How can an antibody grip a surface where oily side chains lie among charged ones? Covering hydrocarbon releases water, but covering a charge is costly unless a partner is supplied. The site here, on a DUF1659 domain-containing protein from Clostridium, presents this mixture across helices, strands and loops.

The target sequence: MAKSTLVKSDVAIKYHFGQDEKGKELYRKQRLTKLKPTATDEDVFVVATAVSKFLEDPVTEIFKENENLLTNM

The starting antibody Fv: VH: EVQLVESGAEVKKPGSSVKVSCKASGGTFNFLADSWVRQAPGQGLEWMGGILPILGVANYAQKFQGRVTITADRSTSTVYMELSGLRSEDTAVYYCARRNAEDPPATFDLWGRGTLVTVSS VL: QSVLTQPPSASGTPGQRVTISCSGSSSNIGGRYVYWYQQLPGTAPKLLIYRNNNRPSGVPDRFSGSKSGTSASLAISGLRSEDEADYYCATTDSGFLDYVFGGGTKLTVL

The two are predicted to dock like this:
Amino acid sequence: MAKSTLVKSDVAIKYHFGQDEKGKELYRKQRLTKLKPTATDEDVFVVATAVSKFLEDPVTEIFKENENLLTNM
Amino acid sequence: EVQLVESGAEVKKPGSSVKVSCKASGGTFNFLADSWVRQAPGQGLEWMGGILPILGVANYAQKFQGRVTITADRSTSTVYMELSGLRSEDTAVYYCARRNAEDPPATFDLWGRGTLVTVSS
Amino acid sequence: QSVLTQPPSASGTPGQRVTISCSGSSSNIGGRYVYWYQQLPGTAPKLLIYRNNNRPSGVPDRFSGSKSGTSASLAISGLRSEDEADYYCATTDSGFLDYVFGGGTKLTVL
Repeated sequence: MAKSTLVKSDVAIKYHFGQDEKGKELYRKQRLTKLKPTATDEDVFVVATAVSKFLEDPVTEIFKENENLLTNM
Repeated sequence: EVQLVESGAEVKKPGSSVKVSCKASGGTFNFLADSWVRQAPGQGLEWMGGILPILGVANYAQKFQGRVTITADRSTSTVYMELSGLRSEDTAVYYCARRNAEDPPATFDLWGRGTLVTVSS
Repeated sequence: QSVLTQPPSASGTPGQRVTISCSGSSSNIGGRYVYWYQQLPGTAPKLLIYRNNNRPSGVPDRFSGSKSGTSASLAISGLRSEDEADYYCATTDSGFLDYVFGGGTKLTVL
């Protein structure tokens, strides 16, 4: 039976950042790393939305990125 | 009205550590972020670091990386800043400041009155 | 030194309009909101302008902020003696929590 252990939990906030010389949209990601294990998806969304207010460029997507180590129990 | 109450002034010897607390008093509200800002005598404001208590995410100015630790206890509405390896140039007033997470926009910084930390032998 | 550059001092007489500049880069002012703080002698800083050009409740409309490219400006019209203070611009740099203050401008009212 496999045991799952959360070993990494981050948020990535994707936003527009201008265009290249051909008019193609450019994007950046801003990361918040080392989320506490008890952070819920709602917590992440609320905080990431509030943090995006420091940016003039529009946020397009918010990702919660978890990495789980699977071991034999 | 909510006020930020910082711990009292401290006199420290070089090489020691200081831990300053910052507690919200007179009510409760959800904190988005807490920042610690210091000001040496006759100098400008210097950002040290901040924390997003809901997520437990902290970030520090590179100058203080490895020397500063910011932590939060949401149950008591208290944030702590610990600075280690104190030197005379760390003599300063240490302010905490917070932003409310509530809508409409938490547009006001709420500032403590500052904590004087004096480093002398 | 701060990555945000302000003149170290400014002055004016009562009734005048003065401006205080804040120069940064594309990694901060160029893509991030600018904030201004007033610090009266012996007090904690007070938020004066947020998100480039907005005033919190209780801040008179003679204080205004603006931003162009990688520079921001604070304007004070109808200058009064009680405006004598230190003024700081601030923004985030590169990261969301990498907050930075300008070096500050001491405003003297003559």

Numbering runs sequentially along each chain, not by an antibody convention. Every structure and outcome below is a computer prediction, with nothing measured at the bench.

What follows from heavy-chain L to Y at position 32, V to E at position 57 and R to Q at position 99? The old residues rest on target A50, L32/L35 and F54, respectively. The calculation disfavors this candidate against the start. E57 hydrogen-bonds to the target's T33 and K34 backbone, but Y32 and Q99 only graze F54. The pose shifts and heavy-chain I54 loses target K36 and D43, perhaps outweighing the gains.

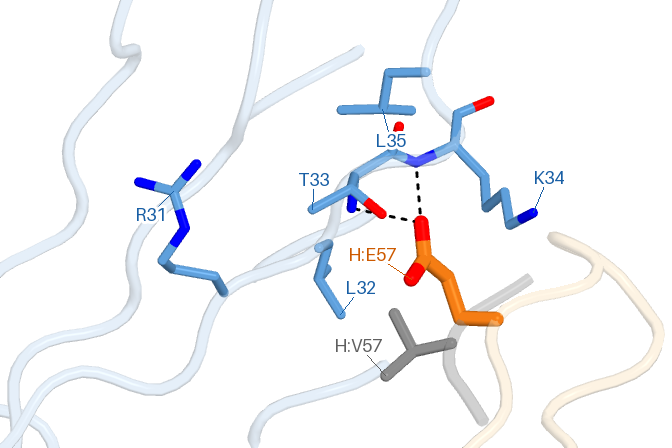
Heavy-chain V to E at position 57 beside target L32, T33, K34 and L35, with the old side chain gray, the new orange and the target blue. In every panel, a dashed line is a polar contact in that particular model; a bond that most other predictions lack is treated as absent in the text.

How about heavy-chain L to D at position 55 with light-chain S to T at position 94? The leucine lies against target D43, V44 and V47, its backbone bonded to K36's; the serine brushes Q30. This pair is strongly disfavored, and no reliable pose emerges. Aspartate probably suits neither the valines nor the like-charged D43.

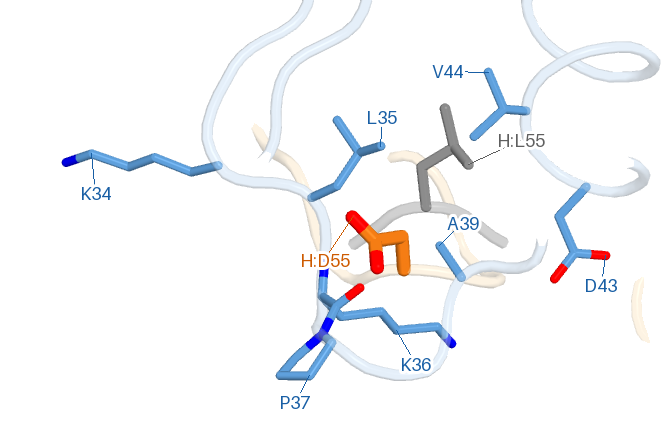
Heavy-chain L to D at position 55, with target K36, D43 and V44.

What happens with light-chain G to S at position 31 and G to F at position 95? The first glycine skims target L55, E56 and D57, the second Q30. The calculation favors the pair, which becomes the running best. F95 spreads over target I13, Q30, R31, L32 and V51, while S31 only grazes R28. The ring's hydrophobic burial plausibly offsets the loss of target F54 by light-chain Y33 and Y35.

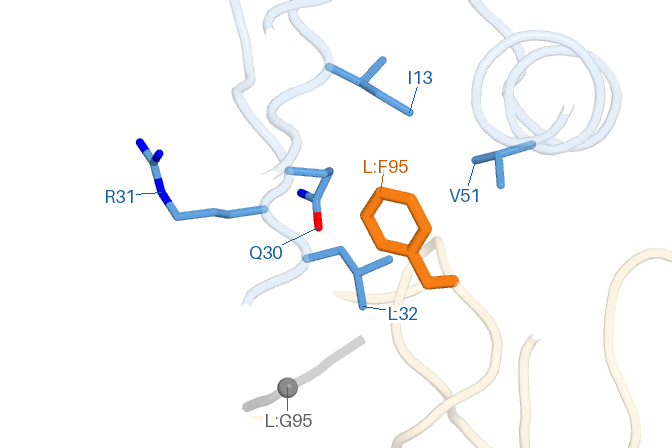
Light-chain G to F at position 95, with target I13, Q30, L32 and V51.

Next, what of heavy-chain P to E at position 105, with light-chain S to Y at position 94 and F to R at position 96? The proline and phenylalanine contact target F54, and the serine Q30. Heavily disfavored, the candidate has no dependable pose. Charges replacing nonpolar neighbors of F54 may be responsible.

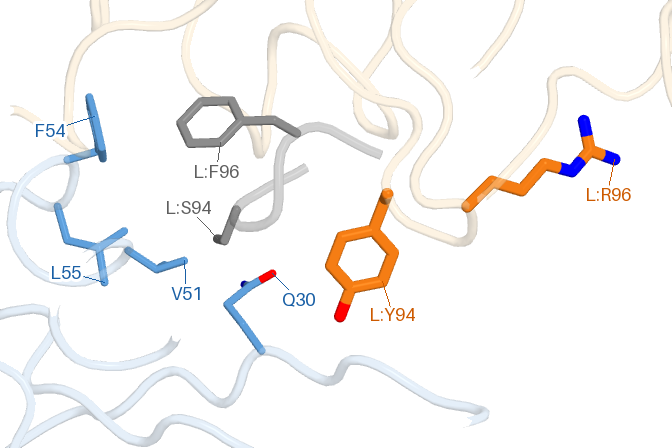
Light-chain S to Y at position 94 and F to R at position 96, with target Q30 and F54.

How do heavy-chain L to Q at position 55 and D to N at position 103 fare with light-chain F to P at position 95? The leucine covers target L35, D43, V44 and V47, the aspartate has no lasting contact, and the phenylalanine spans I13 to V51. The calculation strongly disfavors them and cannot settle on a pose. Surrendering both hydrophobic anchors is the likely cost.

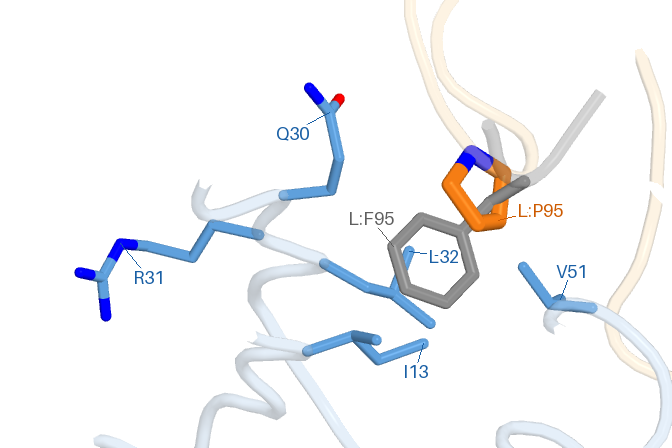
Light-chain F to P at position 95, with target I13, L32 and V51.

What comes of light-chain S to L at position 31 and S to V at position 94? These serines graze target R28 and contact Q30, respectively. The result is sharply disfavored. In a shifted pose, L31 and V94 make only glancing contacts, and heavy-chain L32 leaves target A50 while heavy-chain I54 and L55 leave D43. The added bulk may dislodge the antibody.

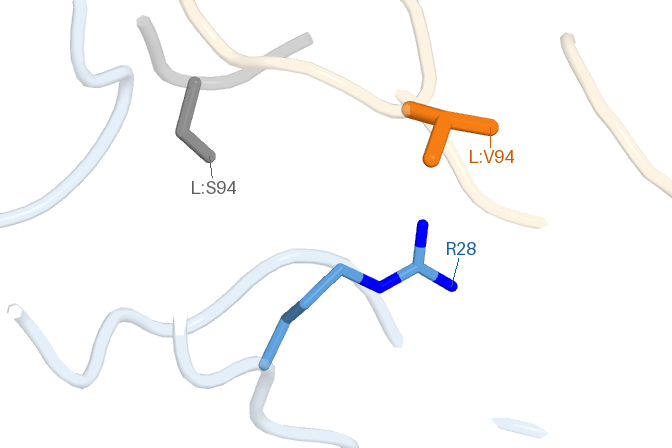
Light-chain S to V at position 94, with target R28.

What about heavy-chain F to L at position 108, with light-chain S to I at position 94 and L to I at position 97? The originals meet target F54, Q30 and, faintly, L32. The calculation disfavors this set by a wide margin, offering no trustworthy pose. The contacts do not reveal why.

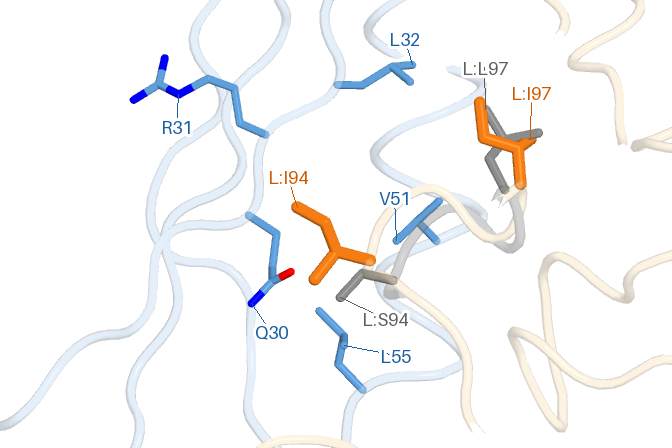
Light-chain S to I at position 94 and L to I at position 97, with target Q30 and L32.

Where do heavy-chain V to F at position 57 and R to K at position 99 lead, alongside light-chain S to V at position 94? The valine touches target L32 and L35, the arginine now has no stable partner, and the serine meets Q30. Favored by the calculation, all three enter the running best. F57 adds target T33, K99 reaches F54, and V94 nestles among Y15, Q30, V51 and L55. Broader nonpolar packing probably helps. V94's differing fortunes suggest that its companions matter, and cast suspicion on light-chain L31 earlier.

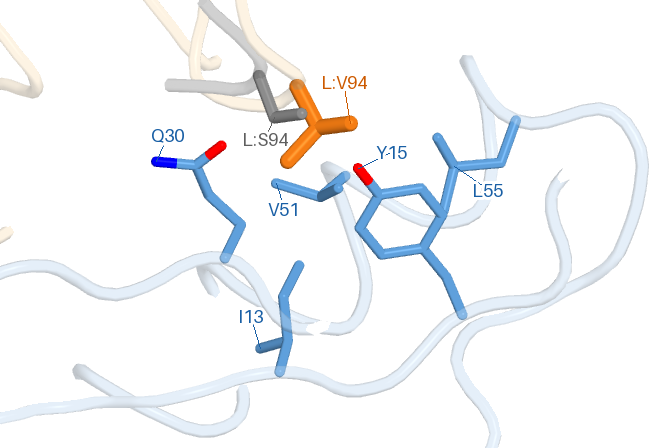
Light-chain S to V at position 94, with target Y15, Q30, V51 and L55.

How does heavy-chain L to D at position 52 with G to M at position 56 compare? The leucine lightly touches target L32 and V47, the glycine K36. The pair is strongly disfavored and cannot be placed reliably. Even a lightly contacting leucine may occupy surroundings too oily for a charge.

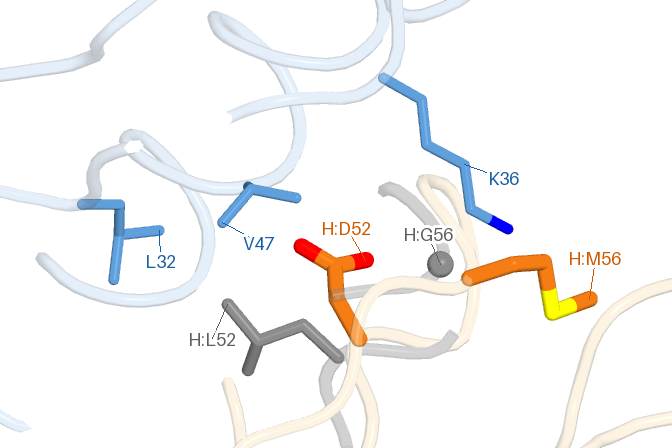
Heavy-chain L to D at position 52 and G to M at position 56, with target L32, K36 and V47.

What results from heavy-chain L to Y at position 32 plus light-chain F to D at position 96? The leucine sits on target A50, V51 and F54, and the phenylalanine on F54. The calculation heavily disfavors this, leaving the pose uncertain. Tyrosine may crowd the helix, while aspartate offers F54 little nonpolar surface.

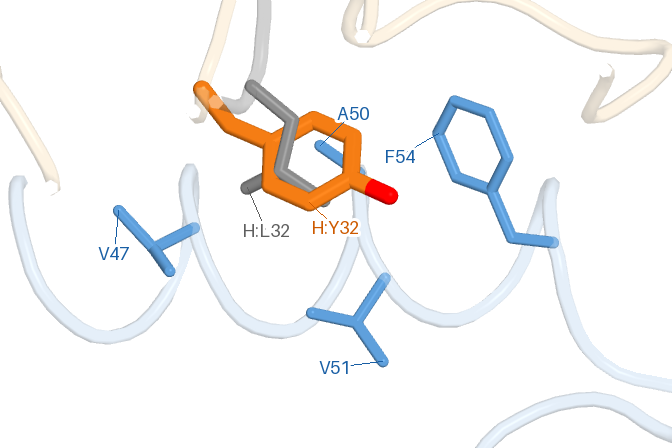
Heavy-chain L to Y at position 32, with target A50, V51 and F54.

And heavy-chain F to W at position 108 with light-chain Y to V at position 33? The phenylalanine contacts target F54; the tyrosine leans on F17 and L55 and hydrogen-bonds to the E56 backbone. This candidate is disfavored. W108 adds target K53, but V33 merely skims F54 and E56. Valine presumably lacks the reach, and has no hydroxyl for bonding.

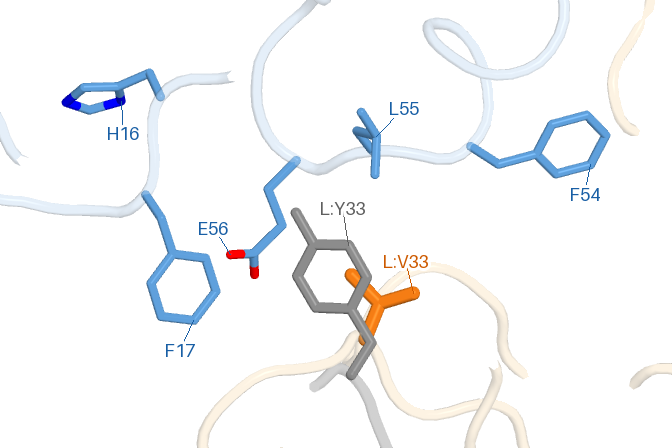
Light-chain Y to V at position 33, with target F17, L55 and E56.

What of heavy-chain L to D at position 55, with light-chain R to Y at position 32 and R to Q at position 51? The leucine covers target D43, V44 and V47, R32 grazes F17, and R51 lies along L55 and E56. The calculation strongly disfavors them, with no credible pose. Aspartate is again suspect, though removing a positive charge beside target E56 could contribute.

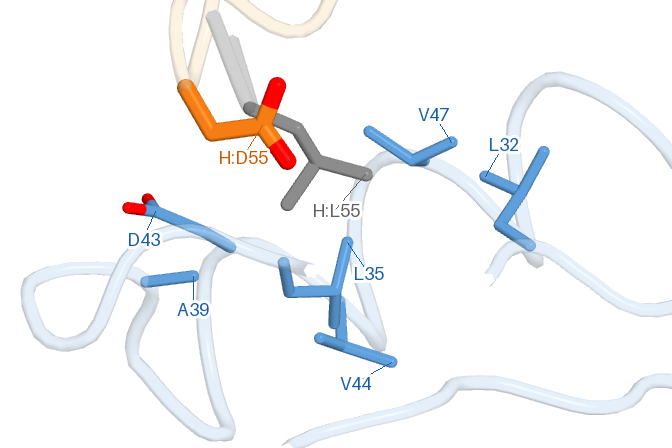
Heavy-chain L to D at position 55, with target D43, V44 and V47.

How do heavy-chain L to I at position 32 and G to V at position 56 do with light-chain Y to R at position 33? The leucine meets target A50, V51 and F54, the glycine brushes K36, and the tyrosine engages F17, L55 and E56. They are disfavored by a large margin. V56 gains packing against target K36, but I32 loses F54 and R33 keeps only F17. Those losses probably dominate.

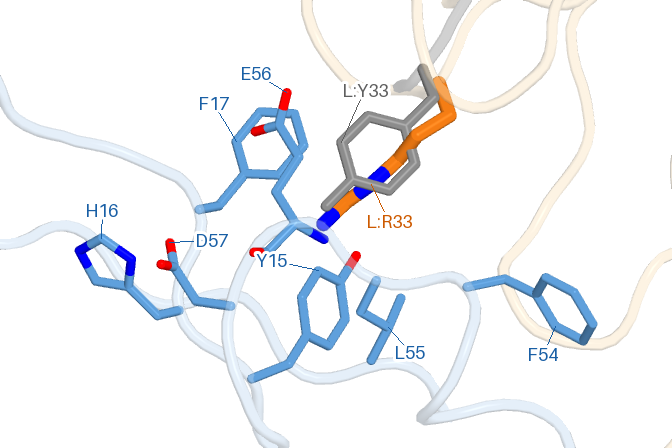
Light-chain Y to R at position 33, with target F17, L55 and E56.

What happens with heavy-chain G to D at position 56 and F to Q at position 108, plus light-chain G to A at position 30? Respectively, the originals graze target K36, contact F54, and skim F17 and R28. The calculation favors this candidate, and it takes over as the running best. D56 forms a salt bridge with target K36, Q108 has no persistent contact, and A30 still only skims. The charge pair is the likeliest benefit, though it is not tested alone.

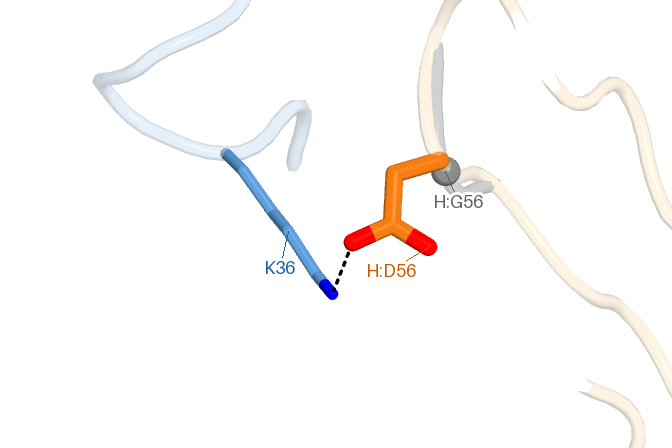
Heavy-chain G to D at position 56, with target K36.

What follows from heavy-chain L to W at position 55 and E to D at position 102, with light-chain S to I at position 31? The leucine rests on target D43, V44 and V47, the glutamate brushes K53, and the serine F17 and R28. The set is strongly disfavored, without a convincing pose. Either tryptophan or isoleucine may be too bulky.

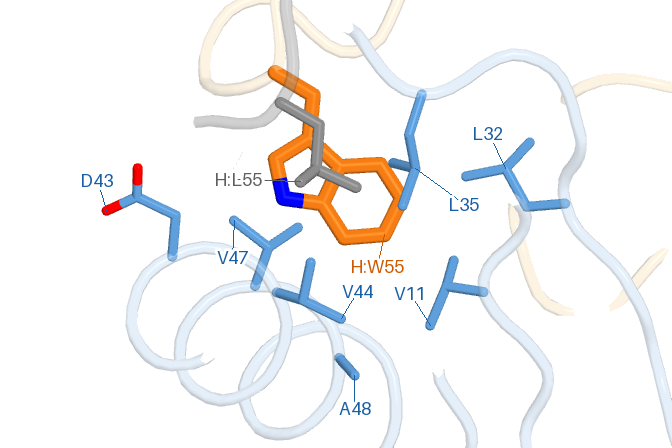
Heavy-chain L to W at position 55, with target D43, V44 and V47.

The best design overall carries heavy-chain D56, F57, K99 and Q108 and light-chain A30, S31, V94 and F95. The calculation favors it greatly over the start and predicts its interface confidently.

Its sequence: VH: EVQLVESGAEVKKPGSSVKVSCKASGGTFNFLADSWVRQAPGQGLEWMGGILPILDFANYAQKFQGRVTITADRSTSTVYMELSGLRSEDTAVYYCARKNAEDPPATQDLWGRGTLVTVSS VL: QSVLTQPPSASGTPGQRVTISCSGSSSNIASRYVYWYQQLPGTAPKLLIYRNNNRPSGVPDRFSGSKSGTSASLAISGLRSEDEADYYCATTDVFFLDYVFGGGTKLTVL

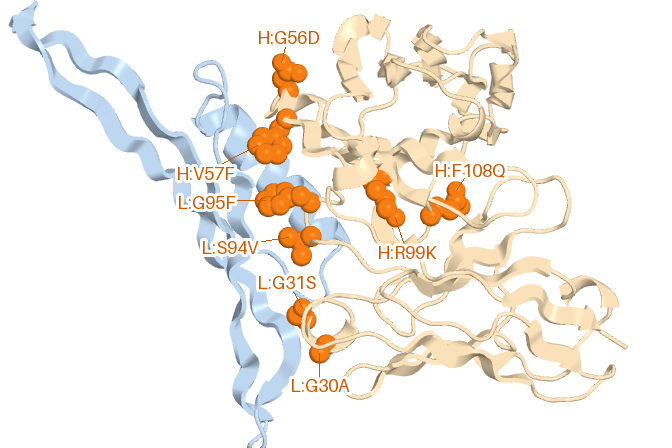
The final complex, target pale blue and antibody pale orange, with side chains differing from the start as orange spheres.

The predictions favor well-fitted nonpolar side chains across this site. Heavy-chain L32, I54 and L55 cover the target helix from D43 to F54, and heavy-chain F57 covers target L32, T33 and L35. Light-chain V94 and F95 fill the surface around target I13, Q30 and V51, while light-chain F96 and heavy-chain K99 meet F54. Polar groups suit places with a partner: heavy-chain D56 at target K36, and light-chain Y33 and R51 near E56.

The predictions discourage charges at heavy-chain 52 and 55 or light-chain 96, bulk at light-chain 31, and replacing heavy-chain L32, heavy-chain L55 or light-chain Y33. Because every candidate combines edits, these individual preferences remain inferences.